Researcher: The target is a YdhG-like domain-containing protein from Devosia: MKQPVATVLASHSKEMQSQLQDLRRTILAVASETDGVGTLEETLKWGQVSYLTTETGSGTTVRIDQDKKSGKAALYVSCKSNLLERYRALYPDSFAYEGDRAVIIGEQHDEAALRHVIAMALTYHLDKKKAR

The starting minibinder is: QEYYKKIKKYKKYAKKIQNFPPEFFEEALKRLGNIDLNEFISIFDNEESDEPYSEESLKIMDEFVKLLEEDPEFLKKYENQ

This is the structural model for those sequences.
Amino acid sequence: MKQPVATVLASHSKEMQSQLQDLRRTILAVASETDGVGTLEETLKWGQVSYLTTETGSGTTVRIDQDKKSGKAALYVSCKSNLLERYRALYPDSFAYEGDRAVIIGEQHDEAALRHVIAMALTYHLDKKKAR
Amino acid sequence: QEYYKKIKKYKKYAKKIQNFPPEFFEEALKRLGNIDLNEFISIFDNEESDEPYSEESLKIMDEFVKLLEEDPEFLKKYENQ
Repeated sequence: MKQPVATVLASHSKEMQSQLQDLRRTILAVASETDGVGTLEETLKWGQVSYLTTETGSGTTVRIDQDKKSGKAALYVSCKSNLLERYRALYPDSFAYEGDRAVIIGEQHDEAALRHVIAMALTYHLDKKKAR
Repeated sequence: QEYYKKIKKYKKYAKKIQNFPPEFFEEALKRLGNIDLNEFISIFDNEESDEPYSEESLKIMDEFVKLLEEDPEFLKKYENQ
């Protein structure tokens, strides 16, 4: 983990750091388990911890942060990718959603649903190519 | 035509600043009236859509570009990191 990413994660409360580290581990695990994703670039974009499919171009950027409105850990995806629309259809009861960009992750959450929504983001462009 | 020139300019700034440290965005968003970071990102990181920007989004983009152009030392402080 790069120092700027570590610094941002450490700026949170102990409880939030633990939840964001769990999200980080899940994102990296899903990437390693999913064909065509490759090694993610972990960096700061817009001052926020971000995961990019730079090596392969397979998906869209995934970001993690504490959501200021809810105070909970959140997963952020591109608001123009239609991903949240699909997430709401697939998992109406697994997460709270804010607008067209935020998946609100509680301390207790559906781990299988979380892994699937992450995979969908990380393969977003691959999935568009296959659907053609 | 003037719309597309504006968007090209906004995307040029977005590309330049996206890797800047958190301190840059903390200060910039404060100057813009404490706009939420995720809302700011959804405006400037809009690679997945062909839809026109809303008037509200264009106003925020204009205000941000104006902020950078009126205080070039602010941008310069972070460009050479």

Where do they meet?

Modeller: At a patch of target loops and strands. The binder's Ile17, Gln18, Phe25, Phe40, Ile41, Phe44 and Asp45 gather around the target's Trp46, with the target's Lys45, Arg63, Lys80 and Arg101 nearby. All structures and binding effects here are computed, not measured.

Researcher: Is the P22L+L37I variant worse at binding than the starting design?

Modeller: Yes, it is predicted to be far worse. Pro22 in helix 2 rests against the target's Val8 and Gly47, and Leu37 in helix 3 against its Gln48. The variant has no reliable pose, and either mutation could be responsible.

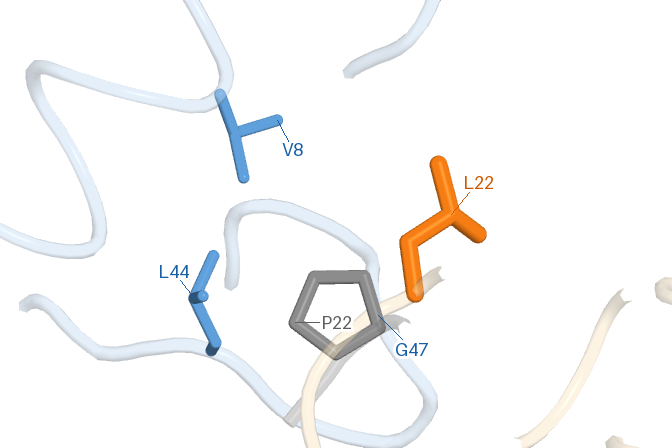
P22L beside target Val8, Leu44 and Gly47, with the old side chain gray, the new one orange and target residues blue. Throughout, dashed lines are the polar contacts of just the one model drawn; only those that persist from model to model count as bonds in the text.

Researcher: Suppose I say I41D would impair recognition of the target. True?

Modeller: True, severely, in the prediction. Ile41 in helix 3 lies against the target's Trp46 and Arg63, while aspartate yields no dependable complex. Burying a charge beside the tryptophan probably costs more than a nearby arginine can repay.

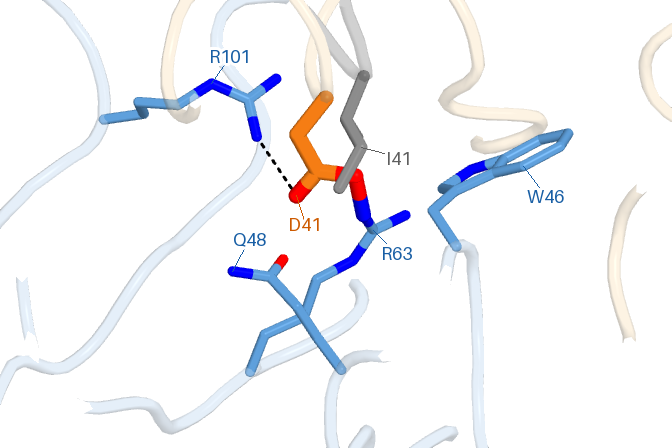
I41D with target Trp46, Gln48, Arg63 and Arg101.

Researcher: Would F44Y help or hurt the interaction?

Modeller: It is expected to hurt. Either ring at this helix 3 position touches the target's Trp46, but with tyrosine the binder's Asp45 stops packing there, while its Ala14 starts. The added hydroxyl may fit poorly in these nonpolar surroundings.

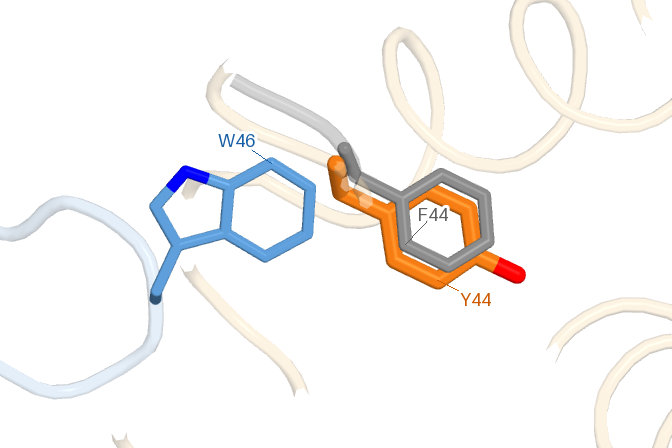
F44Y with target Trp46.

Researcher: Is F20D likely to be harmful to binding?

Modeller: Yes, very harmful, the prediction says. Phe20, in a binder loop, only grazes the target's Gly47, yet aspartate leaves no convincing pose. That contact explains little; perhaps the ring supports the binder's own fold.

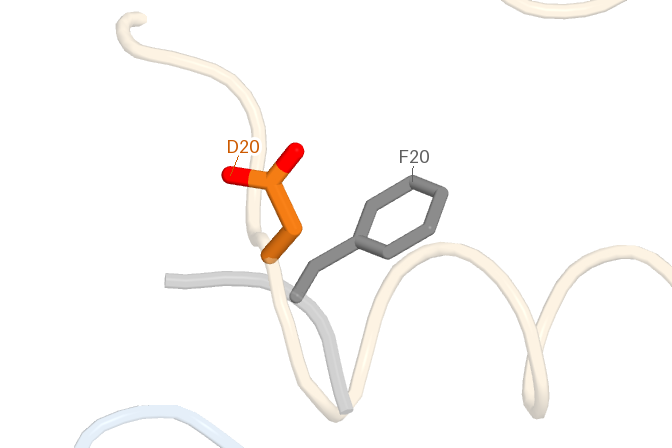
F20D, with no target residue close enough to draw.

Researcher: Does F25K+E39Q bind worse than the best design so far?

Modeller: Yes, much worse as modelled. Phe25 in helix 2 covers the target's Trp46 and Gly47, whereas Glu39 in helix 3 has no lasting target contact. No trustworthy pose remains. Trading the ring for a charge is the likelier cause, though this round cannot separate the mutations.

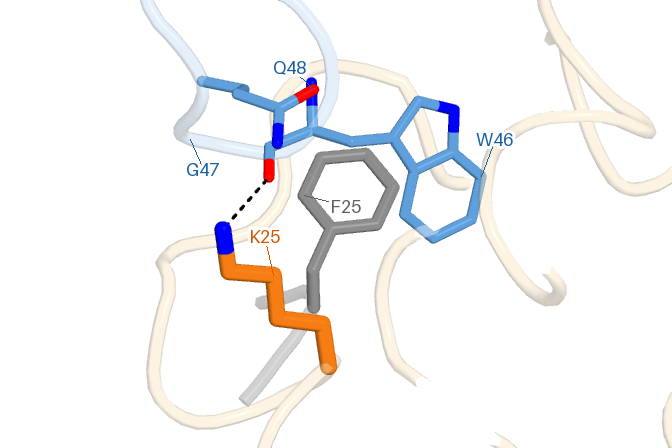
F25K with target Trp46, Gly47 and Gln48.

Researcher: F40M would impair recognition. True?

Modeller: True, recognition is predicted to suffer. Methionine in helix 3 still meets the target's Trp46, so no lost partner explains it. A flexible chain may support the tryptophan less well than a rigid ring.

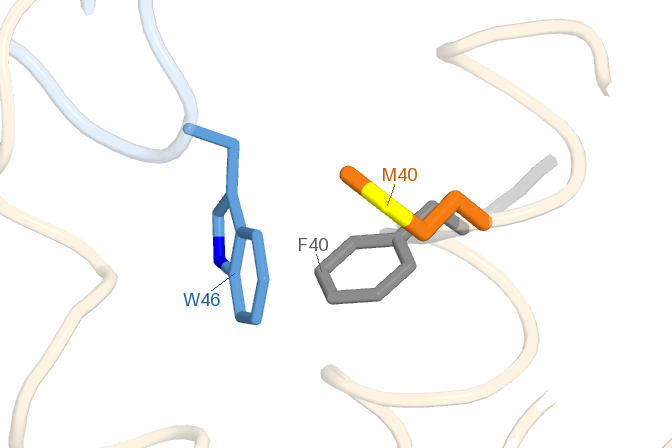
F40M with target Trp46.

Researcher: Does F25T help or hurt?

Modeller: It hurts badly in the prediction. Threonine keeps the target's Trp46 but loses its Gly47, and the binder's Asp45 no longer packs against Trp46. Despite new contacts elsewhere, the short side chain seems unable to fill the ring's space.

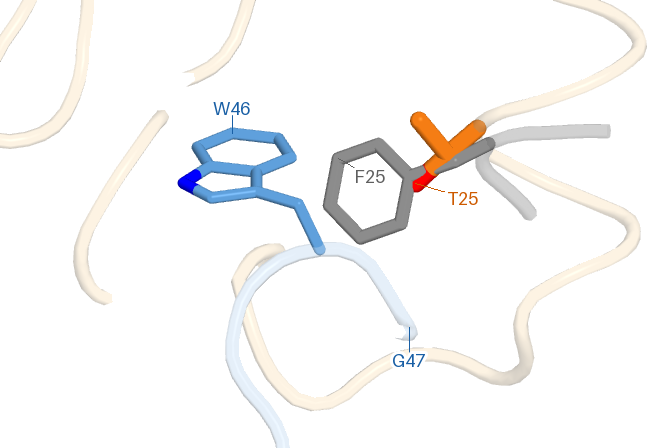
F25T with target Trp46 and Gly47.

Researcher: Is I41V likely to be harmful?

Modeller: No, it is predicted to be neutral, and Ile41 stays. Valine retains the target's Trp46 and touches its Arg101 in place of Arg63. A slightly smaller branched, nonpolar side chain apparently suffices.

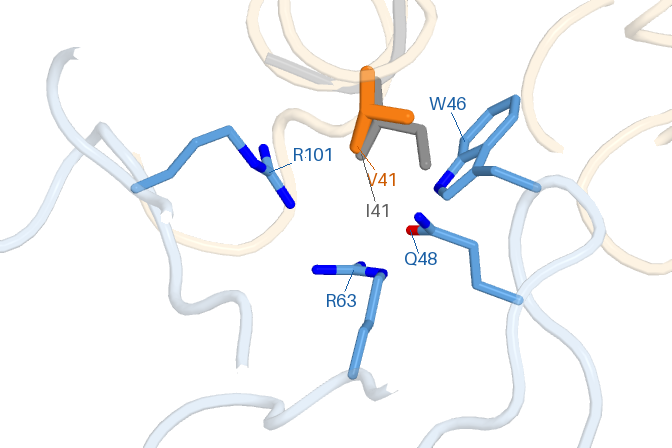
I41V with target Trp46, Gln48, Arg63 and Arg101.

Researcher: Is N38Y+D45W a worse binder than the best design so far?

Modeller: Yes, far worse by computation. Asn38 in helix 3 hydrogen-bonds to the target's Tyr76; Asp45, in the following loop, touches its Trp46 and forms a salt bridge with its Arg63. With both replaced, no credible pose emerges. Crowding or the lost charge could be why.

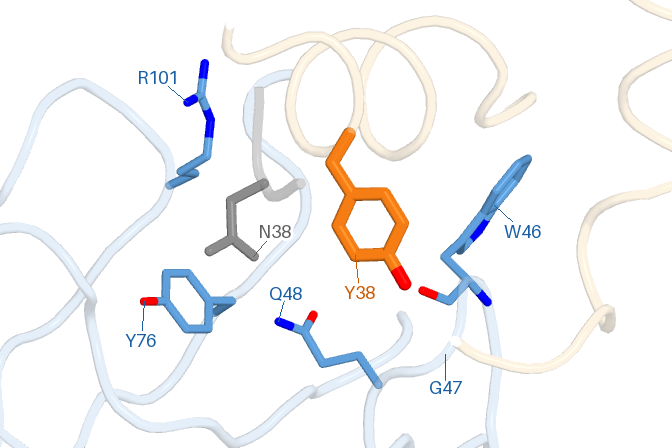
N38Y laid onto the earlier design's pose, with target Trp46, Gly47, Gln48, Tyr76 and Arg101.

Researcher: N38E would impair recognition. True?

Modeller: Not true; predicted recognition improves, making this the best design so far. Glutamate gives up the hydrogen bond to the target's Tyr76 but still leans on that ring, and gains packing and a salt bridge with its Arg101. A longer, negative side chain plausibly suits that arginine. The binder's Asn19 also gains a hydrogen bond to the target's Leu44 backbone.

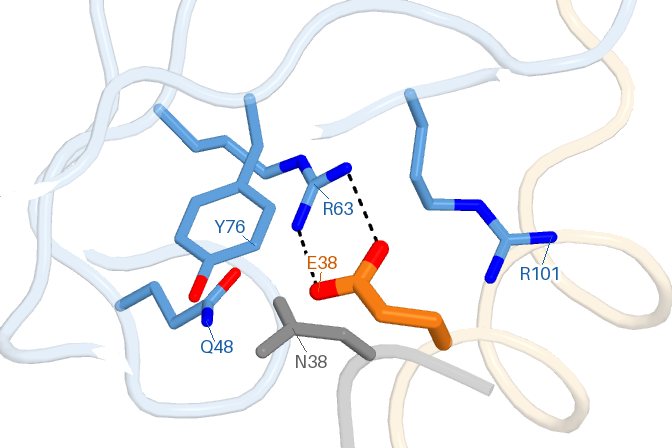
N38E with target Gln48, Arg63, Tyr76 and Arg101.

Researcher: Would F25V help or hurt that design?

Modeller: Hurt, according to the prediction. Like threonine, valine reaches the target's Trp46 but not its Gly47, and the binder's Asp45 loses a hydrogen bond to Trp46. Being nonpolar seems insufficient here without the ring's size.

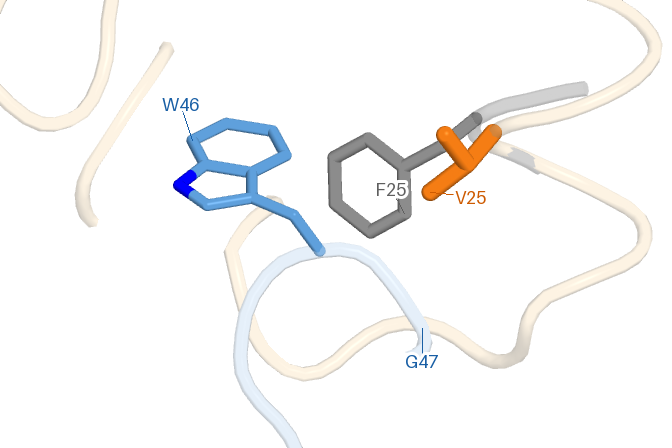
F25V with target Trp46 and Gly47.

Researcher: Is E48L likely to harm binding?

Modeller: No, it is predicted to be beneficial, and it joins N38E in the best design so far. Glu48, in a binder loop, hydrogen-bonds to the target's Thr60 and His125. Leucine instead settles against its Ser78, Lys80, Ser81 and Tyr124. Covering the tyrosine ring and the lysine's hydrocarbon stem may be worth more than hydrogen bonds that water can also supply.

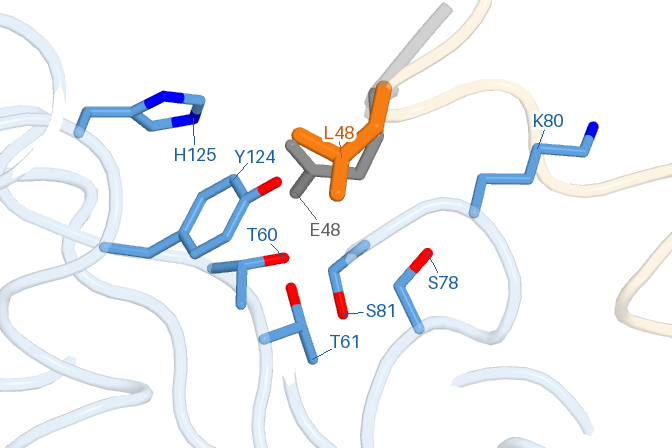
E48L with target Thr60, Thr61, Ser78, Lys80, Ser81, Tyr124 and His125.

Researcher: Is the Q18H variant worse at binding?

Modeller: Yes, its predicted binding is much worse. Gln18 in helix 1 lies along the target's Lys45 and hydrogen-bonds to it. Histidine loses both interactions, though it keeps the packing and backbone hydrogen bond with the target's Trp46. Asn19 also loses its bond to the target's Leu44. The stiffer ring probably cannot follow the lysine.

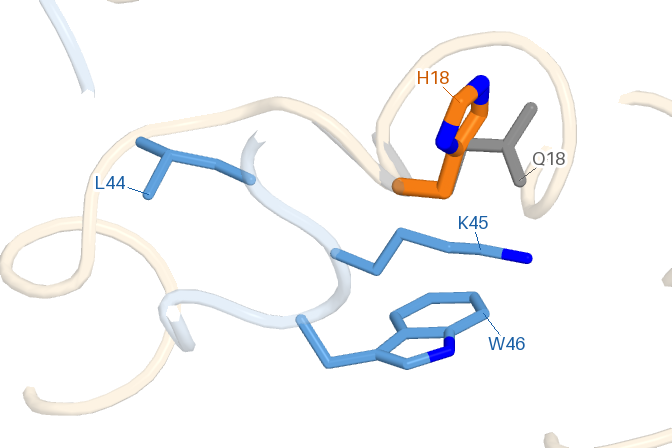
Q18H with target Leu44, Lys45 and Trp46.

Researcher: P21W+I41Y would impair recognition. True?

Modeller: True, with a large predicted loss. Pro21, in a loop, only skims the target, whereas tryptophan spreads over its Pro4, Thr7, Val8 and Leu44. But Tyr41 contacts the target's Arg101 instead of Trp46, and the binder's Ile17 loses Trp46 too. Either bulky residue could be disturbing the central fit.

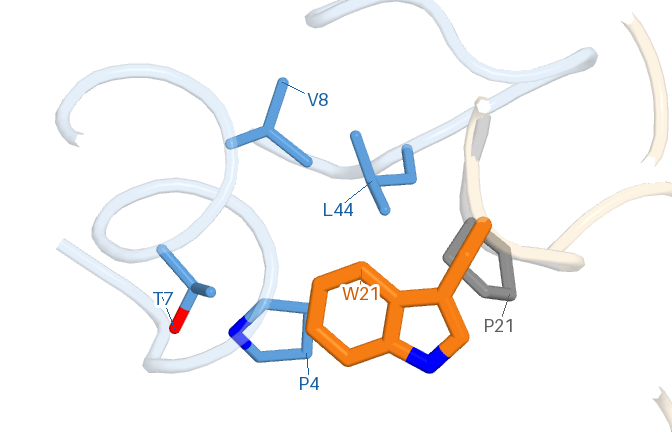
P21W with target Pro4, Thr7, Val8 and Leu44.

Researcher: With Leu48 now in place, does F25V help or hurt?

Modeller: It is predicted to hurt, this time greatly. Contact with the target's Gly47 again disappears, as does Asp45's hydrogen bond to its Trp46, and now the binder's Ile41 leaves Trp46 as well. Phe25 may help keep the whole cluster seated.

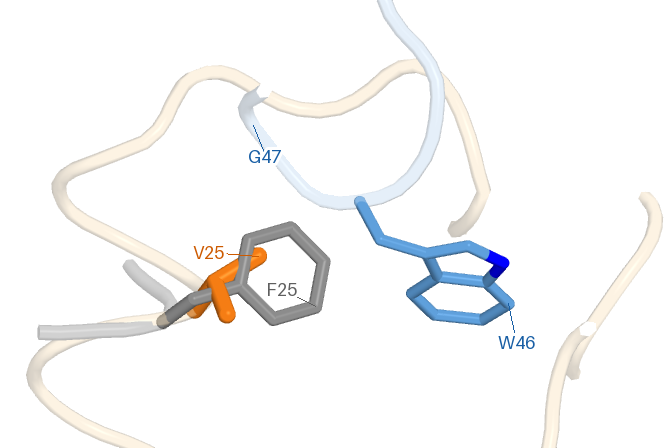
F25V with target Trp46 and Gly47.

Researcher: Is A14I+D45M likely to be harmful?

Modeller: Yes, strongly so in the model, with no reliable pose. Ala14 in helix 1 just brushes the target's Trp46, so isoleucine may crowd it. Methionine cannot reproduce Asp45's hydrogen bond to Trp46 or its salt bridge with the target's Arg63. Neither mutation is tested alone.

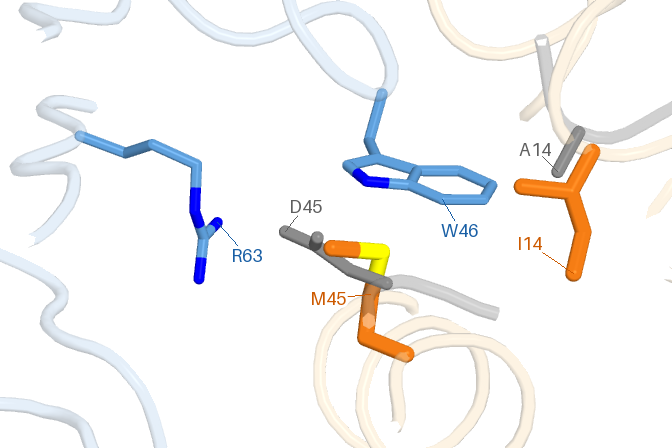
D45M and A14I with target Trp46 and Arg63.

Researcher: Is Q18E+E26V worse at binding than the best design so far?

Modeller: No, it is predicted to be better, and both mutations are carried forward. Glu18 keeps glutamine's shape and its contacts with the target's Trp46, and forms a salt bridge with its Lys45. Glu26 in helix 2 only grazes the target's Lys68, and valine has no regular partner. Asp45 trades its hydrogen bond to Trp46 for a backbone one with the target's Lys80. The salt bridge is a plausible reason, but the credit belongs to the pair.

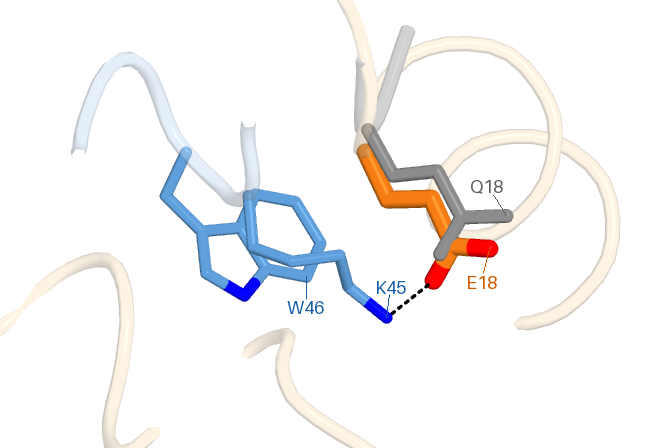
Q18E with target Lys45 and Trp46.

Researcher: E38N would impair recognition. True?

Modeller: True, this reversal is predicted to impair it sharply. By now Glu38 packs against the target's Arg101 and shares a backbone hydrogen bond with it, without a steady salt bridge. Asparagine hydrogen-bonds to the target's Gln48 and Arg101 and touches its Tyr76, while Asn19 switches from the target's Leu44 backbone to Lys45. These contacts don't readily explain the drop; negative charge near the arginine may still matter.

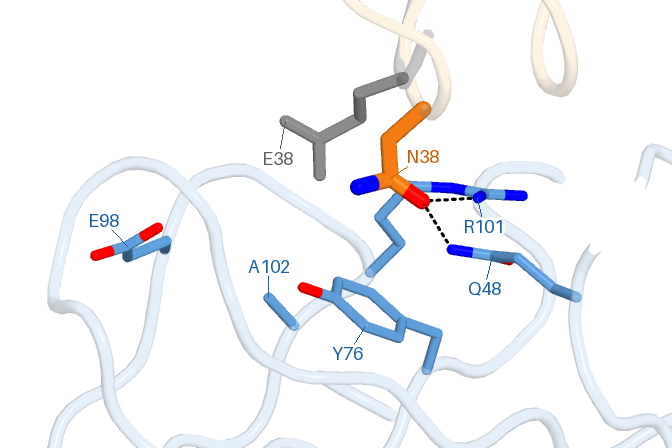
E38N with target Gln48, Tyr76, Glu98, Arg101 and Ala102.

Researcher: Which design is best overall?

Modeller: The one carrying Q18E+E26V+N38E+E48L, predicted to bind far better than the start, with a confidently modelled interface: QEYYKKIKKYKKYAKKIENFPPEFFVEALKRLGNIDLEEFISIFDNELSDEPYSEESLKIMDEFVKLLEEDPEFLKKYENQ

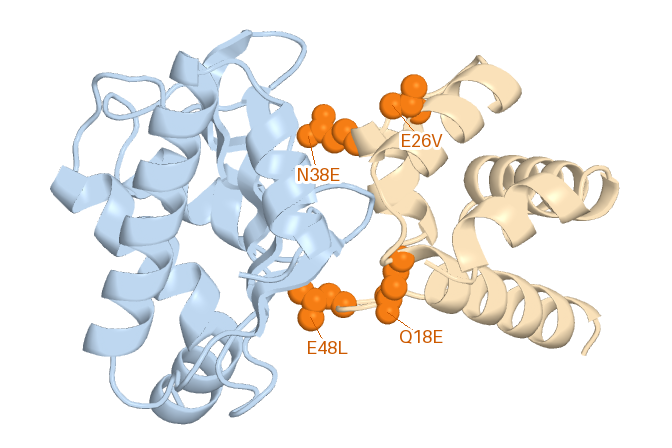
The final complex, with the target pale blue, the binder pale orange and side chains that differ from the start as orange spheres.

Researcher: What does this target want from a binder?

Modeller: The predictions favor a close nonpolar enclosure for the target's Trp46: phenylalanine at binder positions 25, 40 and 44, Ile17 alongside, and isoleucine or valine at 41. Around it, they favor acidic side chains facing the target's basic ones: Glu18 at Lys45, Glu38 at Arg101 and Asp45 at Arg63, although the evidence for Glu18 and Asp45 comes from paired mutations. Leucine at 48 suits the patch by the target's Lys80 and Tyr124.

They disfavor shrinking Phe25, methionine at 40, tyrosine at 44, histidine at 18, asparagine at 38, and aspartate at 41 or at 20, even though Phe20 hardly meets the target. Extra bulk or extra hydrogen bonds are no guarantee of better predicted binding, especially if the fit around the target's Trp46 loosens.